Researcher: A tryptophan lies on a helix beside a beta sheet in our target, the conjugative transfer protein MobI(A/C) from Alkalimarinus alittae. The target sequence, possibly one domain, is: MKTNIDNILNVLAEESRQLEIVADSIADEFWGANKEHRSETNKWDRGSIGVRVRRLNRWLHVCWFKNKFYKREGVIKVFSEDLPRNKEVMRYRIGTLPSPTGWEKKAFTEAERQFESIRKAQVKLKEIDALMMSYLKDVKDFAGEKEMARVAKSIKEKNAAWAKTEIVPIRDTVKE

The starting design, a 68-residue minibinder, is: MDDDEVDRVEFDFDDGDKMSIHKEGGRFIVEIDDPDDDEPRRIVVELPDPDAKLTFNLAIDLLNKYFR

How does it dock?

Modeller: Its first strand pairs with the target strand running through I76, V78 and S80, while its helix rests against target W31, K35 and R38. All structures and binding outcomes here come from computation, and none from experiment. Each variant is compared with the baseline, the best design so far.

Researcher: Take V6→P with F13→L. Binder V6 touches target I76 from a loop, and F13 lies against target R52, F65 and S80. Which way do they push binding?

Modeller: Sharply downward, by prediction, and no reliable pose emerges. Leucine may fill the phenylalanine's space poorly, or proline may distort the approach to the strand.

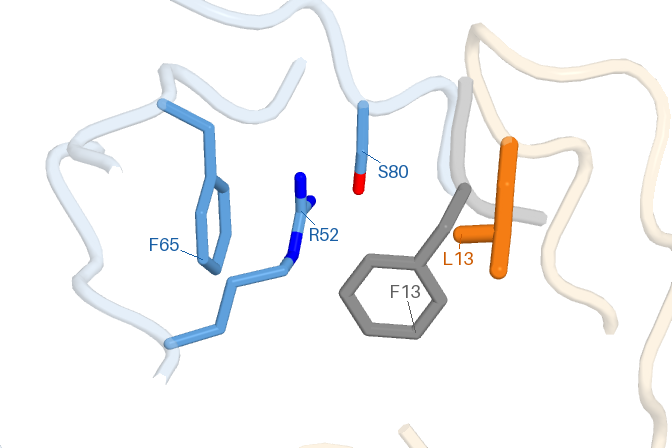
F13→L beside target R52, F65 and S80, with the old side chain gray, the new one orange and target residues blue. In every panel, a dashed line is a polar contact in that particular model; the text goes by what most predictions agree on, which may be fewer bonds.

Researcher: Binder E10 hydrogen-bonds through its backbone to target I76 and V78, and touches K77. Does E10→P favour binding or disfavour it?

Modeller: It strongly disfavours predicted binding, leaving the placement uncertain. Proline has no backbone NH to donate and fits strands badly, so it probably breaks the pairing.

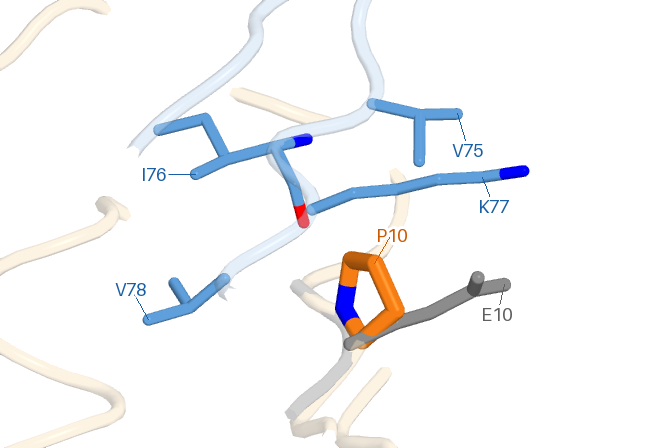
E10→P laid onto the earlier pose, with target V75, I76, K77 and V78.

Researcher: Is V6→L with F67→Y likely to gain or lose affinity? Binder V6 meets target I76, and F67 meets target R52.

Modeller: Likely to lose it, with no dependable pose. Both mutations add bulk, which may crowd the interface, but neither is tested alone.

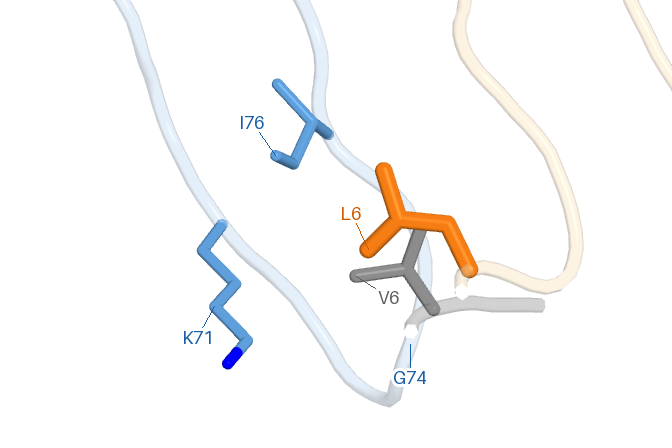
V6→L near target K71, G74 and I76.

Researcher: Now combine E10→P, in the paired strand, with D61→L. Binder D61 forms salt bridges from the helix to target K35 and R38. Improvement or liability?

Modeller: A severe predicted liability, and the docking is unresolved. Leucine cannot form salt bridges, but the proline is very damaging alone, so this says little about position 61.

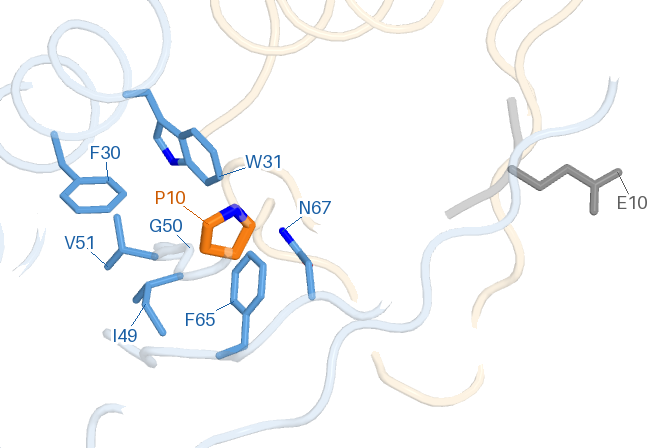
E10→P laid onto the earlier pose, with target residues including W31, V51, F65 and N67.

Researcher: Binder N64 sits on the helix against target W31. Following N64→H, how does binding compare with the baseline?

Modeller: It is predicted to be comparable. Histidine keeps W31, reaches target A27 and hydrogen-bonds to target D28, without evident benefit. The starting design remains the baseline.

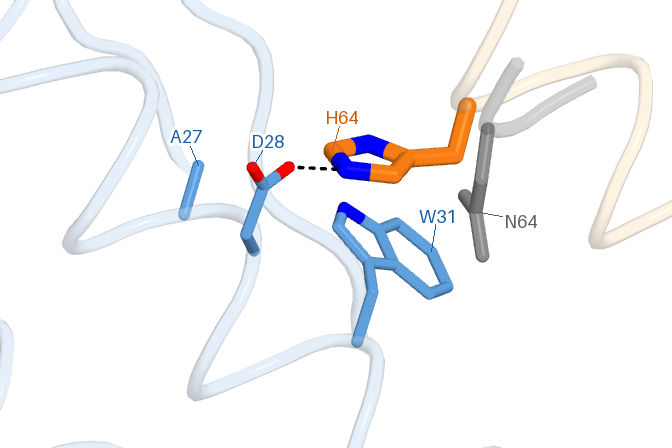
N64→H with target A27, D28 and W31.

Researcher: In which direction do F13→Q and D61→E push binding? Binder F13 covers target R52, F65 and S80, and D61 pairs with target K35 and R38.

Modeller: Steeply downward in the model, with no trustworthy pose. Glutamate keeps the charge, so I suspect the loss of the aromatic ring. That fits the earlier leucine variant, though both carry another mutation.

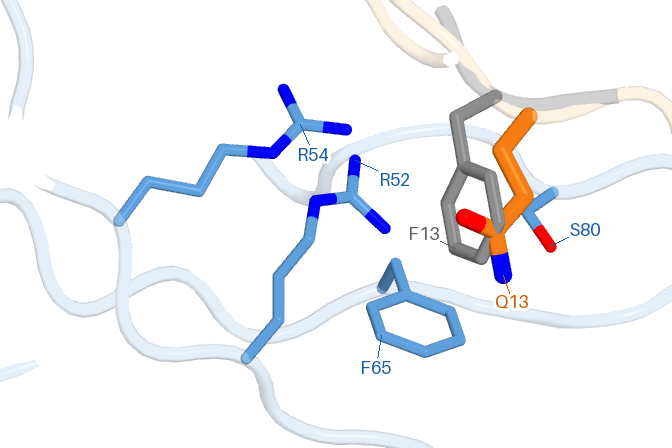
F13→Q with target R52, R54, F65 and S80.

Researcher: Binder D14, just past the strand, bonds to the backbone of target S80 and D82 and touches E81, close to D82's like charge. Binder I60 touches target R38. Does D14→S with I60→F favour binding?

Modeller: The predictions lean neither way. Serine keeps the S80 bond and sheds both the repulsion and the bond involving D82. Phenylalanine spreads to target W31 and F69, while binder D15 stops resting on target R54. Gains and losses may cancel.

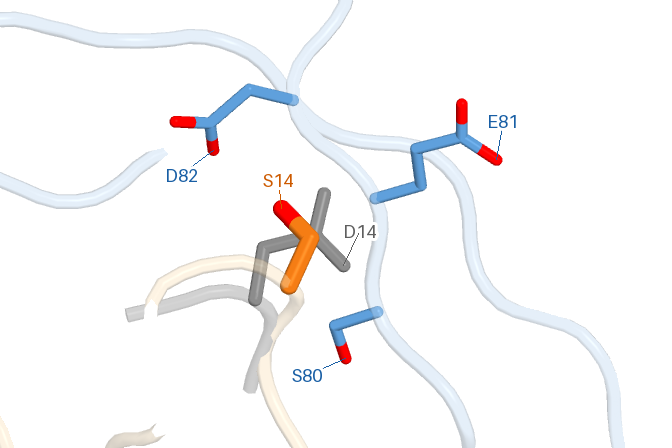
D14→S with target S80, E81 and D82.

Researcher: Assess R8→D with D15→S. Binder R8 pairs with the backbone of target G74 and I76 and touches V75; D15 makes salt bridges to target R52 and R54.

Modeller: Affinity is likely to fall, and the model cannot settle on a pose. Serine gives up the charge that suits those arginines, and aspartate is a poor strand former. Either could be responsible.

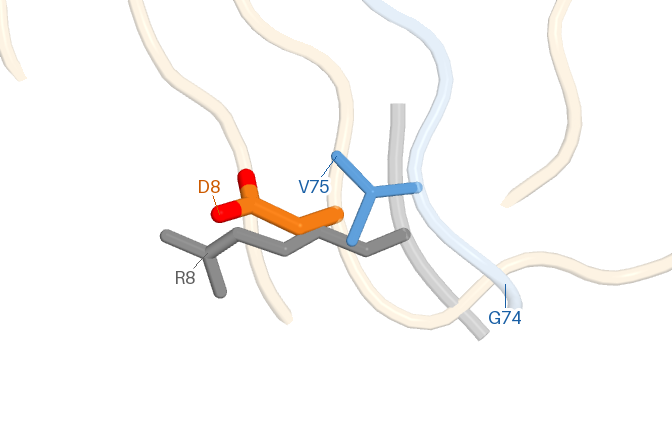
R8→D beside target G74 and V75.

Researcher: Does E10→N improve binding, or is it a liability? That is the binder glutamate bonded to the target strand beside K77.

Modeller: A predicted liability, milder than proline, again without a reliable pose. Asparagine retains the backbone NH, but it suits strands less well and loses the negative charge near the lysine, which may explain the drop.

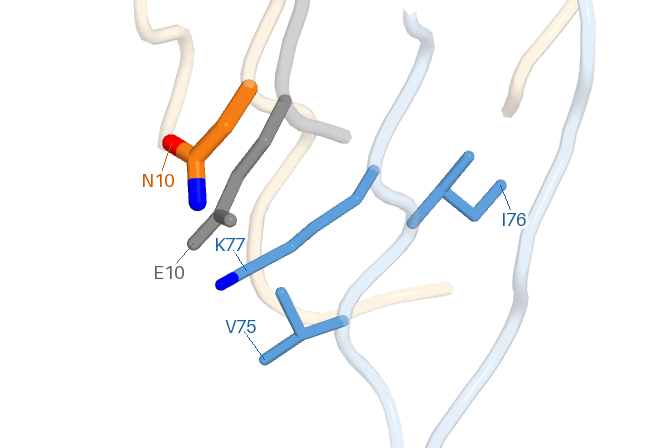
E10→N with target V75, I76 and K77.

Researcher: Binder F11 rests on target V78, and D61 bridges to target K35 and R38. How does F11→V with D61→Q compare?

Modeller: It is expected to bind worse than the baseline, and its placement is unclear. Valine may be too short, or neutral glutamine may miss the salt bridges.

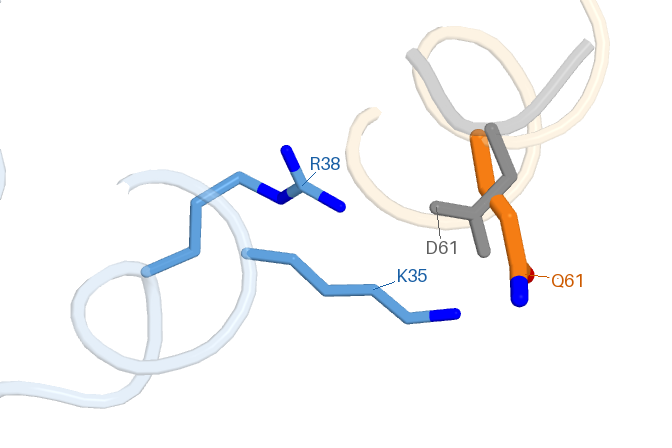
D61→Q laid onto the earlier pose, with target K35 and R38.

Researcher: Where does D14→E push binding? The binder aspartate lies along target S80, E81 and D82.

Modeller: Nowhere; predicted binding stays put. Glutamate keeps the hydrogen bonds but lies close to both target acids, and binder D15 loses its packing against target R54. Position 14 seems tolerant, perhaps because its S80 bond needs only backbone.

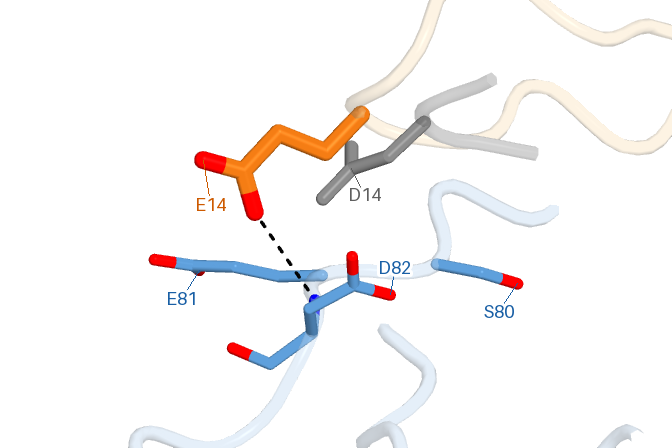
D14→E with target S80, E81 and D82.

Researcher: Does F11→H, at the binder ring touching target V78, favour binding or disfavour it?

Modeller: It favours predicted binding and becomes the baseline. Histidine keeps V78 and adds a hydrogen bond to target S80, so a ring with a polar edge seems to suit this spot. That apparently outweighs contacts lost by binder V9, D14 and D15.

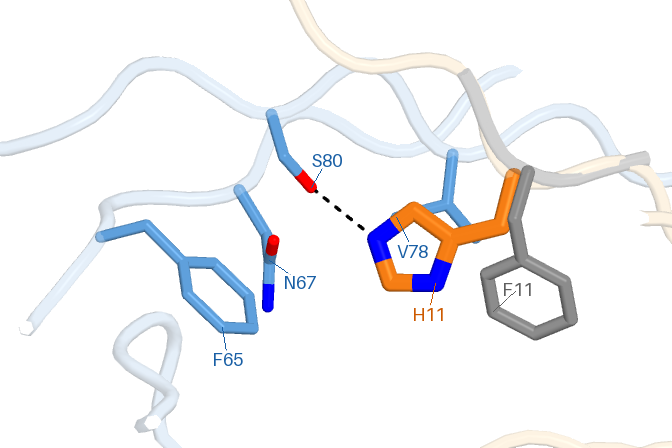
F11→H with target F65, N67, V78 and S80.

Researcher: Assess D2→Y with D12→F on that baseline. Binder D2 has no lasting target contact. D12 pairs with the backbone of target V78 and S80 and forms a salt bridge to K77.

Modeller: Likely to gain affinity, and both mutations carry forward. Tyrosine lies against target R38 and R46. Phenylalanine keeps the pairing and trades the salt bridge for contact with target F79, still touching K77. Binder N57 also gains a hydrogen bond to target R38. Rings pack well against long basic side chains, so either mutation could contribute.

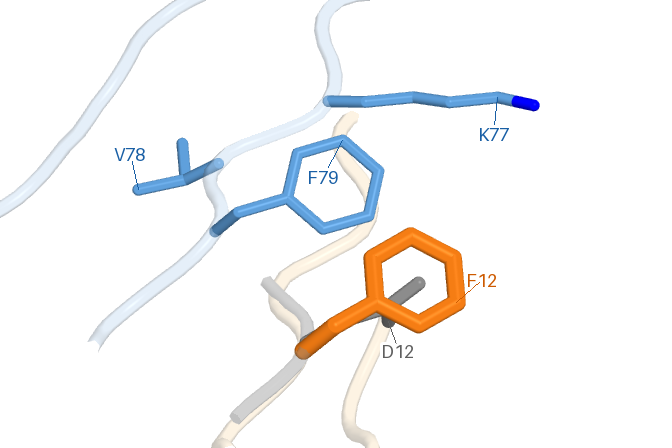
D12→F with target K77, V78 and F79.

Researcher: Is Y2→D with N57→E an improvement or a liability? Binder Y2 touches target R38 and R46, and N57 hydrogen-bonds to R38.

Modeller: A large predicted liability. Aspartate makes no lasting contact, glutamate keeps only the backbone bond to R38, and binder F56 slips off target V78. Added negative charge apparently cannot replace specific contacts here, though the blame cannot be divided.

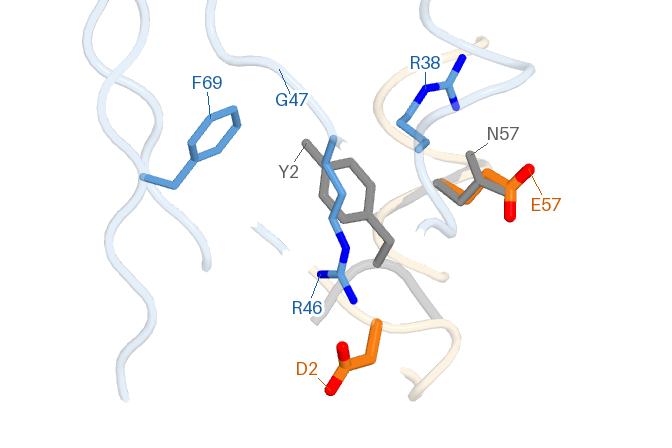
N57→E and Y2→D with target R38, R46, G47 and F69.

Researcher: Binder D4, in a loop, forms a salt bridge to target K71, and R41, on another strand, touches target I167. How does D4→A with R41→L compare?

Modeller: Comparably, by prediction, so the baseline stands. Alanine only grazes K71 and leucine leaves the target. Both original contacts look peripheral.

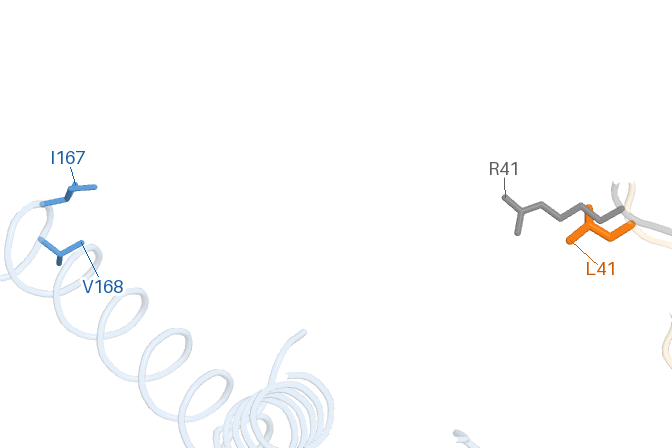
R41→L near target I167 and V168.

Researcher: On the binder helix, F56 touches target F69, I76 and V78, and N64 touches target W31. Which way does F56→L with N64→V push binding?

Modeller: Upward in the model, giving a new baseline. Leucine keeps F69 and I76 but releases V78, valine stays on W31, and binder V9 regains target I76. A nonpolar neighbour may suit the tryptophan, or the smaller leucine may let the strand settle. The contacts alone do not explain the gain.

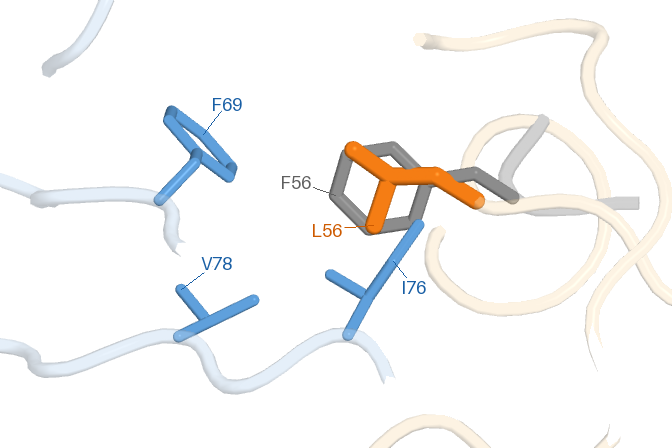
F56→L with target F69, I76 and V78.

Researcher: Which design is best overall?

Modeller: That one, carrying D2→Y, F11→H, D12→F, F56→L and N64→V. It is predicted to bind far better than the start, with a confidently modelled interface. Its sequence is: MYDDEVDRVEHFFDDGDKMSIHKEGGRFIVEIDDPDDDEPRRIVVELPDPDAKLTLNLAIDLLVKYFR

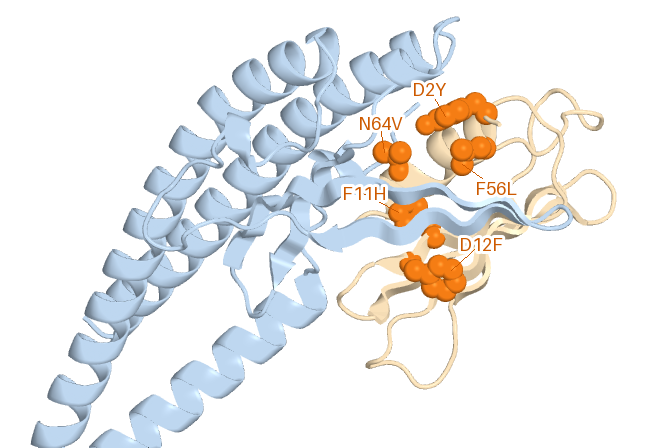
The final complex, with the target pale blue, the binder pale orange and side chains that differ from the start as orange spheres.

Researcher: What does this target want from a binder?

Modeller: The predictions favour an unbroken strand, binder positions 8 to 12, paired with the target from G74 to S80. The clearest single-mutation evidence supports glutamate at 10 beside target K77 and histidine at 11, reaching target V78 and S80.

Paired mutations suggest more tentatively that aromatic rings suit position 2 against target R38 and R46, 12 against K77 and F79, and 13 against R52 and F65. They also favour modest nonpolar side chains at 56 and 64, facing target F69 and W31, and keeping N57 beside target R38, D15 beside R52 and R54, and D61 beside K35 and R38.

Positions 4, 14 and 41 appear forgiving. The predictions argue against proline or asparagine at 10, probably against losing the ring at 13, and against adding acids merely because the nearby target surface is basic.